# Editing a nanobody against a Eubacteriales beta-helix protein

The target is a right-handed parallel beta-helix repeat-containing protein from Eubacteriales.

Target sequence: FWAENCTFTRWKTGVLGYGDVWVNVIGCRFAENGTGFHFNSSGSYVTHSLFNDNTFVENDTAVLLEEVPSDEPLNFQGCRFTDNGVDIDNRCGQPVEISQAIFE

Starting nanobody, numbered sequentially along the chain: QVQLAESGGGLVQPGGSLRLSCSASGGTSRVYSMGWYRQAPGKQRELVASIELRGVRTTNYADSVKGRFTISRDNVEKRVYLEMNNLKPEDTAVYYCNAKTRREDYWGQGTQVTVSS

Here is the predicted structure of the unmutated complex.
Amino acid sequence: FWAENCTFTRWKTGVLGYGDVWVNVIGCRFAENGTGFHFNSSGSYVTHSLFNDNTFVENDTAVLLEEVPSDEPLNFQGCRFTDNGVDIDNRCGQPVEISQAIFE
Amino acid sequence: QVQLAESGGGLVQPGGSLRLSCSASGGTSRVYSMGWYRQAPGKQRELVASIELRGVRTTNYADSVKGRFTISRDNVEKRVYLEMNNLKPEDTAVYYCNAKTRREDYWGQGTQVTVSS
């Protein structure tokens, strides 16, 4: 799955990463969704997925990490989170890299 | 603008369990933290447990309740729960739901929890 400069608005779930899906989402806007981005991959990701430069606005949950089969932290570089109910709900226990993200 | 409604208080024997619920309505998208405070007669209100909603979602507990109490939130229903296990007489207090925004804090009406033989 590959999305660049797209807008996902008023969905129950904007993007669902399910199964052994490799997901790249770059420069996208997720607005007013139940869940903006939902990662639920049971597959093996030995490479990173790109999630940079996305904007999450007024979602109930901006990002939900249910299963992320990766040895490296998911990186939110350039992402901006504004007025969400919850910004990042990490249910899988894997560390995330958020030092280059903005939360407001 | 945020309205909080609490339920689940009551009388329970030592060692017992209770589950408190708090529903939130209004402008909840600007809330950065929700939680539970308690106040016993003659004492100051103290934090029991909280959930931080900004950044990576995290929980905090007072030392006196760690391992016995669990805070959780249903993002769809916009409800916050406090599951209280192995209750002790010193847990007796009025428990208040709290929601924090950048401008002000919001409080529920309180629900009485009494732990007594």
């Amino acid at each position: 799955f590959w999305a660049e400069n797209c807008t996902f608005t008023r969905w129950k779930t904007g993007v669902l990463g399910y199964g052994d899906v490799w997901v790249n989402v770059i420069g996208c806007r997720f607005a007013e969704n139940g869940t903006g981005f939902h990662f639920n991959s049971s597959g093996s990701y030995v490479t990173h997925s790109l999630f940079n430069d996305n904007t999450f606005v007024e979602n109930d949950t901006a990002v939900l990490l249910e299963e992320v089969p990766s040895d490296e932290p998911l990186n939110f570089q350039g992402c901006r989170f504004t007025d969400n109910g919850v910004d990042i709900d990490n249910r899988c226990g894997q560390p995330v890299e958020i030092s280059q993200a903005i939360f407001e | 603008q945020v309205q909080l409604a609490e339920s689940g208080g009551g009388l329970v024997q030592p060692g017992g369990s209770l589950r408190l619920s708090c529903s939130a309505s209004g402008g909840t998208s600007r809330v950065y933290s929700m939680g539970w405070y308690r106040q016993a007669p003659g004492k100051q209100r103290e934090l029991v447990a909280s959930i931080e909603l900004r950044g990576v979602r995290t929980t905090n507990y007072a030392d006196s309740v760690k391992g016995r109490f669990t805070i959780s939130r249903d993002n769809v229903e916009k409800r916050v729960y406090l599951e209280m296990n192995n209750l002790k007489p010193e847990d007796t207090a009025v428990y208040y739901c709290n929601a924090k925004t950048r401008r002000e804090d919001y409080w529920g009406q309180g629900t009485q929890v009494t732990v007594s033989s």

All structures and binding effects here are computed rather than measured, and could be mistaken.

## L53F, R54L and G55K

In the binder's CDR2 loop, L53 and G55 hydrogen-bond through their backbones to target D87, and G55 also pairs with target I88. Binder R54 forms a salt bridge with target D87 and bonds to the backbone of N84. True or false: with L53F, R54L and G55K, predicted binding falls below the starting design's?

Result: True, far below, with no reliable pose. Losing the salt bridge or crowding the glycine's position could be responsible, but the edits cannot be separated.

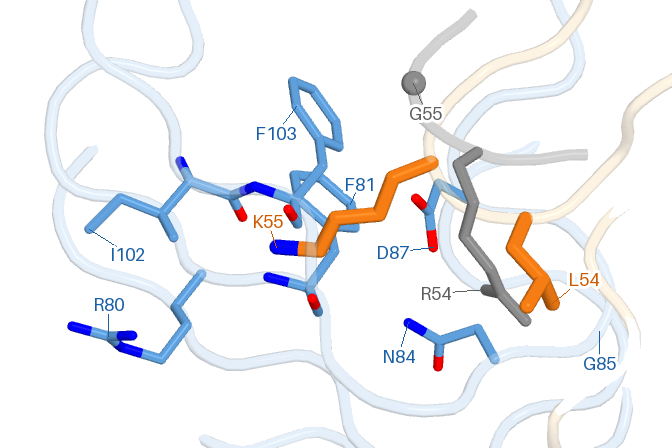
G55K and R54L overlaid on the earlier pose near target N84, D87 and F103, with old side chains gray, new ones orange and target residues blue. Throughout, dashed lines are the polar contacts of just the one model drawn; the text counts only contacts that most of the models share.

## S29N

Binder S29, in CDR1, only grazes target D83 and N84. Is S29N likely to strengthen binding?

Result: No, it is probably neutral. Asparagine brushes the same residues, so one small polar side chain seems as good as another here. The starting design stays.

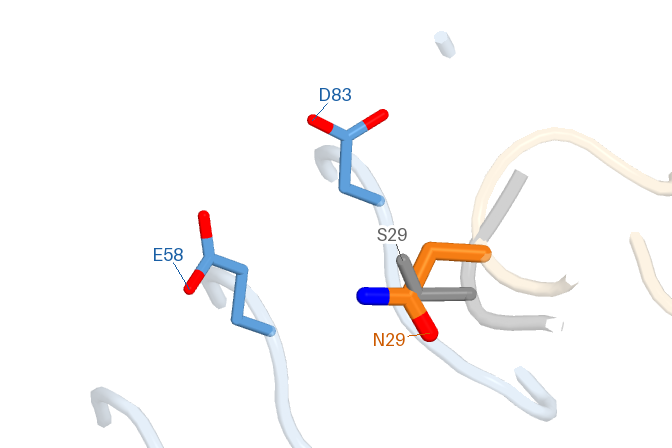
S29N beside target E58 and D83.

## S29R, G55D and R57K

Binder S29 sits at the fringe, while G55 bonds to target D87 and I88. Binder R57 rests against target V86 and D89 and pairs its backbone with I88. Were the binder to carry S29R, G55D and R57K, how would it fare?

Result: Likely far worse, and the model cannot place it confidently. An aspartate near target D87 could be repelled, though the other edits may contribute.

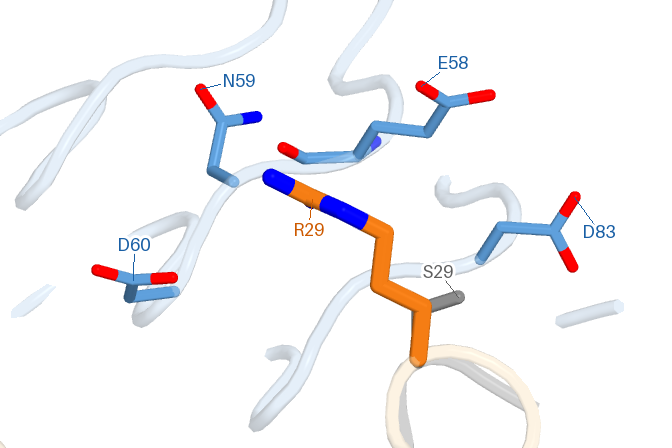
S29R overlaid on the earlier pose near target E58, D60 and D83.

## S29D and R57P

Binder S29 lies lightly against target D83 and N84, and R57 shares a backbone hydrogen bond with target I88. After S29D and R57P, is the binder expected to attach better?

Result: No, much less well, with no dependable pose. Proline lacks an amide hydrogen and restricts the backbone, so it may spoil the pairing. S29D is not tested alone.

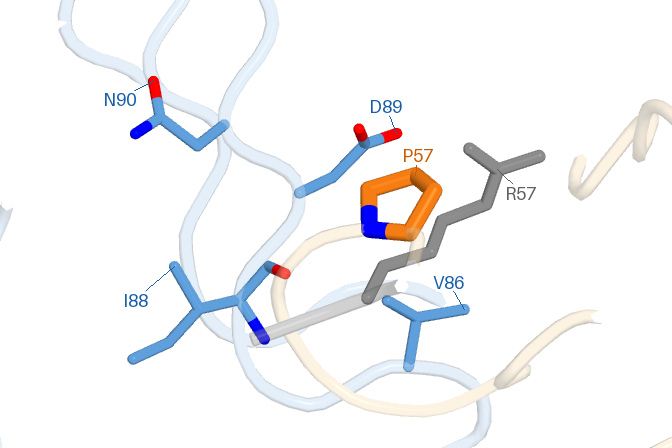
R57P overlaid on the earlier pose near target V86, I88 and D89.

## V56L

Binder V56, in CDR2, nestles against target I88 and I98. Statement: V56L would impair predicted recognition of the target. True?

Result: True, severely, and no convincing pose emerges. Leucine is also hydrophobic, but it is longer and branches farther from the backbone, which suggests that shape matters here.

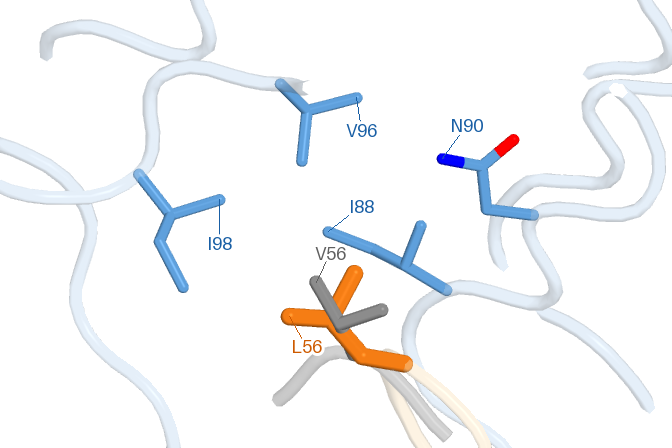
V56L overlaid on the earlier pose near target I88, V96 and I98.

## S29E and R102K

Binder S29 skims target D83 and N84, and R102, in CDR3, has no lasting target contact. True or false: with S29E and R102K, predicted binding weakens?

Result: False; it improves, making this the best design so far. Neither new residue holds the target steadily, but other contacts shift. Binder R30 gains a hydrogen bond to the backbone of target N84, while binder R54 leaves N84 and D87 to lie against target F103. The benefit appears indirect and cannot be assigned to either edit.

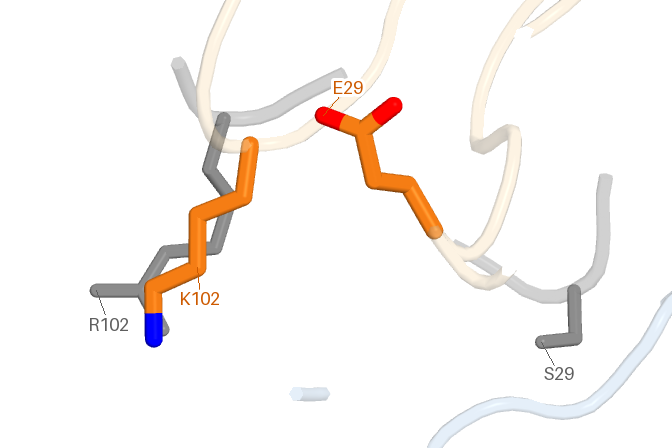
S29E and R102K, with the old binder overlaid on the new pose and no target residue close enough to draw.

## R30M

Binder R30, in CDR1, leans on target D83 and hydrogen-bonds to the backbone of N84. Is R30M likely to strengthen binding?

Result: No, it probably weakens it. Methionine touches target D83 and E104 but cannot donate that side-chain bond. Binder R54 leaves target F103 and bonds to N84, G85 and D87, apparently without making up the loss. This acidic patch seems to prefer arginine at binder position 30.

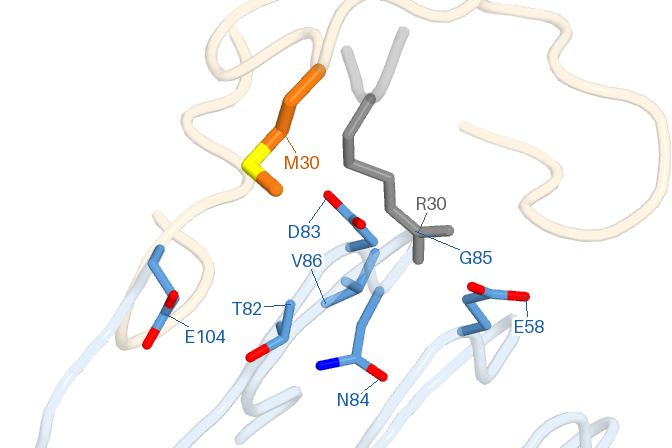
R30M near target D83, N84 and E104.

## R54M and R57S

Binder R54 lies against target F103, and R57 contacts target V86, D89 and the backbone of I88. With R54M and R57S, how would the binder fare against the best design so far?

Result: Likely far worse, with no trustworthy pose. Removing both positive charges may make the loop less compatible with the acidic target surface.

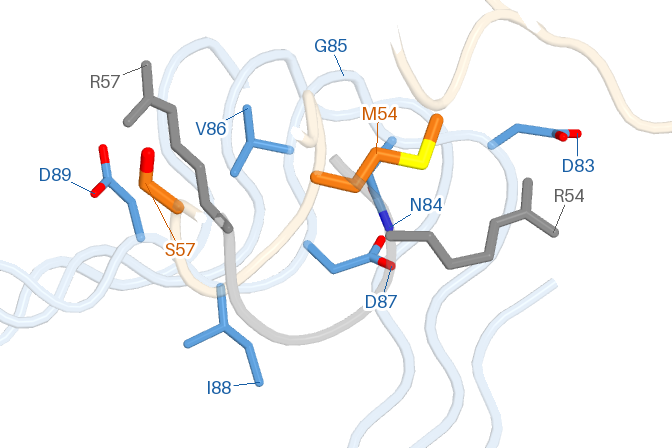
R54M and R57S overlaid on the earlier pose near target V86, D87, I88 and D89.

## L53P, R54Y and R57P

Binder L53 and R57 make backbone bonds to target D87 and I88 respectively, and binder R54 touches target F103. After L53P, R54Y and R57P, is the binder expected to attach better?

Result: No, far less well, and its placement is uncertain. The prolines plausibly distort the backbone pairing, leaving the tyrosine's own effect unknown.

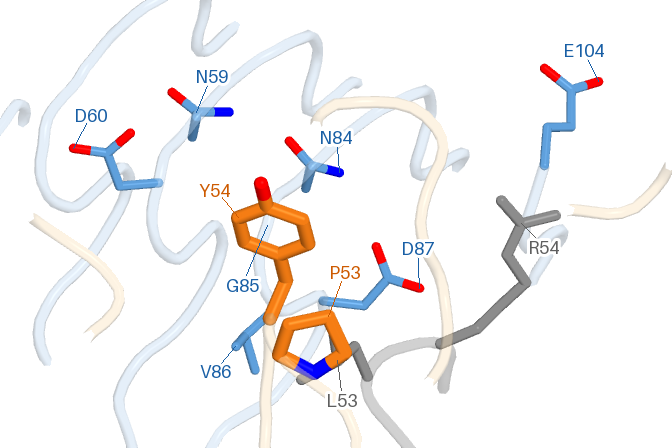
R54Y and L53P overlaid on the earlier pose near target N84, D87 and E104.

## V56F

Binder V56 still sits against target I88 and I98. Statement: V56F would impair predicted recognition. True?

Result: True, greatly, with no reliable pose. Like leucine, phenylalanine is probably too large for a spot that suits compact valine.

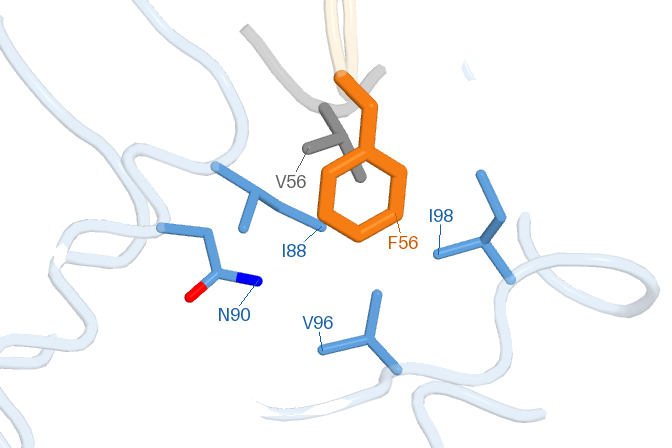
V56F near target I88, V96 and I98.

## E52Q, R54M and R57S

Binder E52, in CDR2, makes no steady target contact. Binder R54 meets target F103, and R57 meets target V86, I88 and D89. True or false: with E52Q, R54M and R57S, predicted binding drops?

Result: False; it rises, and this becomes the best design so far. Binder M54 lies against target F103 and E104, and S57 keeps only the backbone bond to target I88.

R54M and R57S fared badly without E52Q, so that edit makes the difference in this combination, although Q52 has no stable target contact. Perhaps removing the glutamate's negative charge offsets the loss of the arginines.

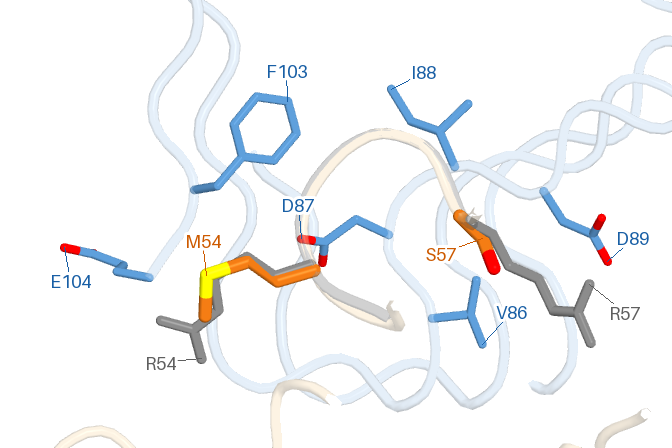
R54M and R57S near target I88, D89, F103 and E104.

## M34T

Binder M34, in CDR1, has no persistent contact with the target. Is M34T likely to strengthen binding?

Result: Yes, likely, and it joins the best design so far. Threonine has no such contact either, so the interface offers no explanation. This position usually faces into the nanobody and might influence how the loops sit.

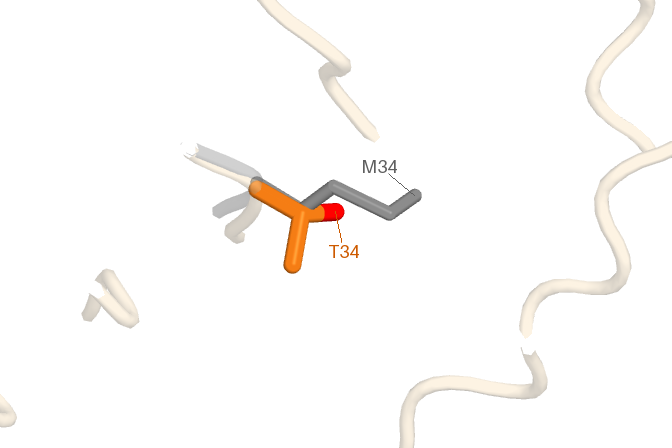
M34T, with no target residue close enough to draw.

## R30K, G55E and V56I

By now binder R30 rests on target D83 and N84, bonds to the backbones of N84 and E104, and forms a salt bridge with D87. Binder G55 bonds to target D87 and I88, and V56 touches target I88 and I98. How would a binder carrying R30K, G55E and V56I fare?

Result: Likely far worse, with no credible pose. Lysine cannot match arginine's spread of hydrogen bonds, glutamate brings negative charge near target D87, and isoleucine adds bulk. Any of these could matter.

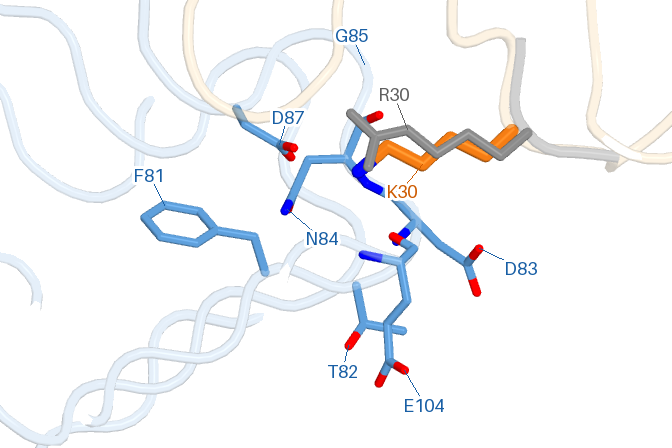
R30K overlaid on the earlier pose near target D83, N84, D87 and E104.

## G55P and V56G

Binder G55 bonds through its backbone to target D87 and I88, while V56 covers target I88 and I98. After G55P and V56G, is the binder expected to attach better?

Result: No, much less well, and no firm pose is found. Proline may disrupt the backbone bonds, while glycine removes the hydrophobic side chain.

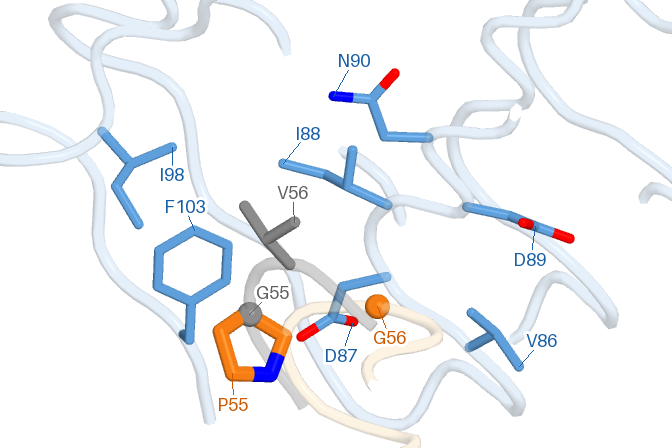
G55P and V56G overlaid on the earlier pose near target D87, I88 and I98.

## R30K, L53G and M54E

Binder R30 engages target D83, N84, D87 and E104. Binder L53 pairs with the backbone of target D87, and M54 lies on target F103 and E104. Statement: R30K, L53G and M54E would impair predicted recognition. True?

Result: True, sharply, with no dependable pose. Lysine may lose arginine's network, glycine may loosen the loop, and glutamate may repel target E104. Their separate effects are unknown.

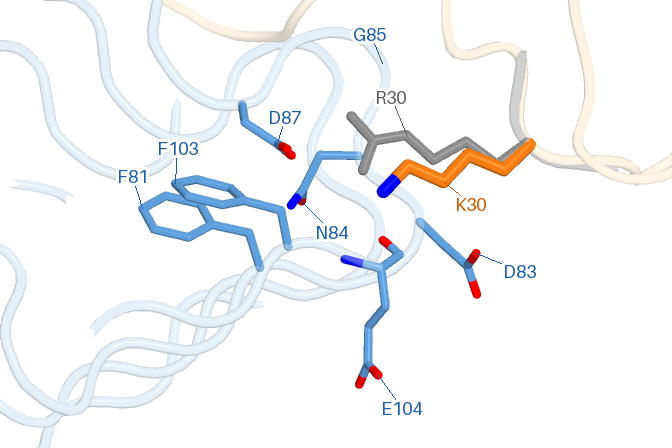
R30K overlaid on the earlier pose near target D83, N84, D87 and E104.

## M54H and G55I

Binder M54 contacts target F103 and E104, and G55 bonds to target D87 and I88. True or false: with M54H and G55I, predicted binding falls below the best design so far?

Result: True, far below. Binder H54 bonds to target D87, I55 keeps the backbone bonds, and both touch target F103. However, position 54 no longer meets target E104, and binder R30 stops resting on target D83 and N84. The added bulk may displace R30, though the contacts do not fully explain so large a drop.

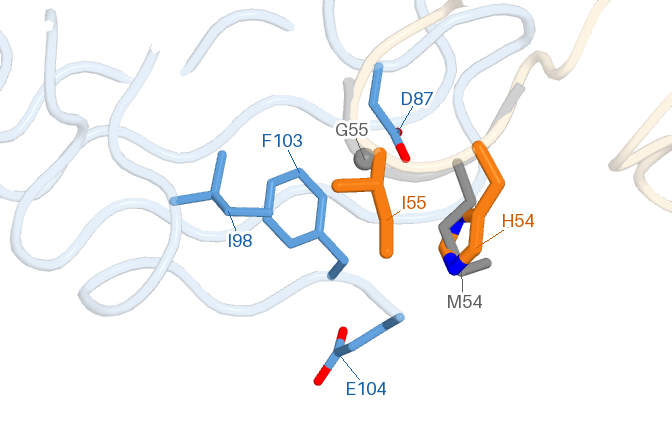
G55I and M54H near target D87, I98, F103 and E104.

## What this target wants

The best design overall carries S29E, M34T, E52Q, R54M, R57S and R102K. It is predicted to bind far better than the start, with a confidently modelled interface.

Its sequence: QVQLAESGGGLVQPGGSLRLSCSASGGTERVYSTGWYRQAPGKQRELVASIQLMGVSTTNYADSVKGRFTISRDNVEKRVYLEMNNLKPEDTAVYYCNAKTKREDYWGQGTQVTVSS

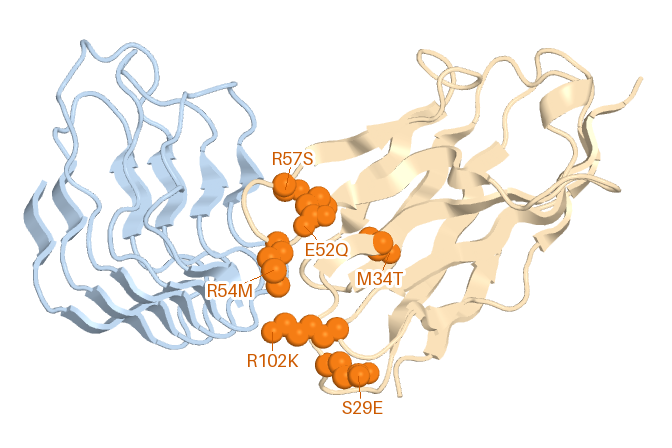
The whole final complex, with the target pale blue, the binder pale orange and side chains that differ from the start as orange spheres.

The predictions favor a CDR2 backbone that pairs with target D87 and I88 through binder positions 53, 55 and 57. They favor glycine at 55 and compact, hydrophobic valine at 56, against target I88 and I98. Methionine at 54 suits target F103 and E104, and serine suffices at 57, but that pair helps only alongside glutamine at 52.

Outside CDR2, they favor arginine at binder position 30, reaching target D83, N84, D87 and E104. Framework N75, never edited, bonds to target T61 and touches V86. Threonine at binder position 34 and the S29E and R102K pair appear to help indirectly.

The predictions argue against larger side chains at 56 and against replacing R30. Every variant that replaces G55 or L53, or puts proline in CDR2, also fares badly, though those edits always come with others.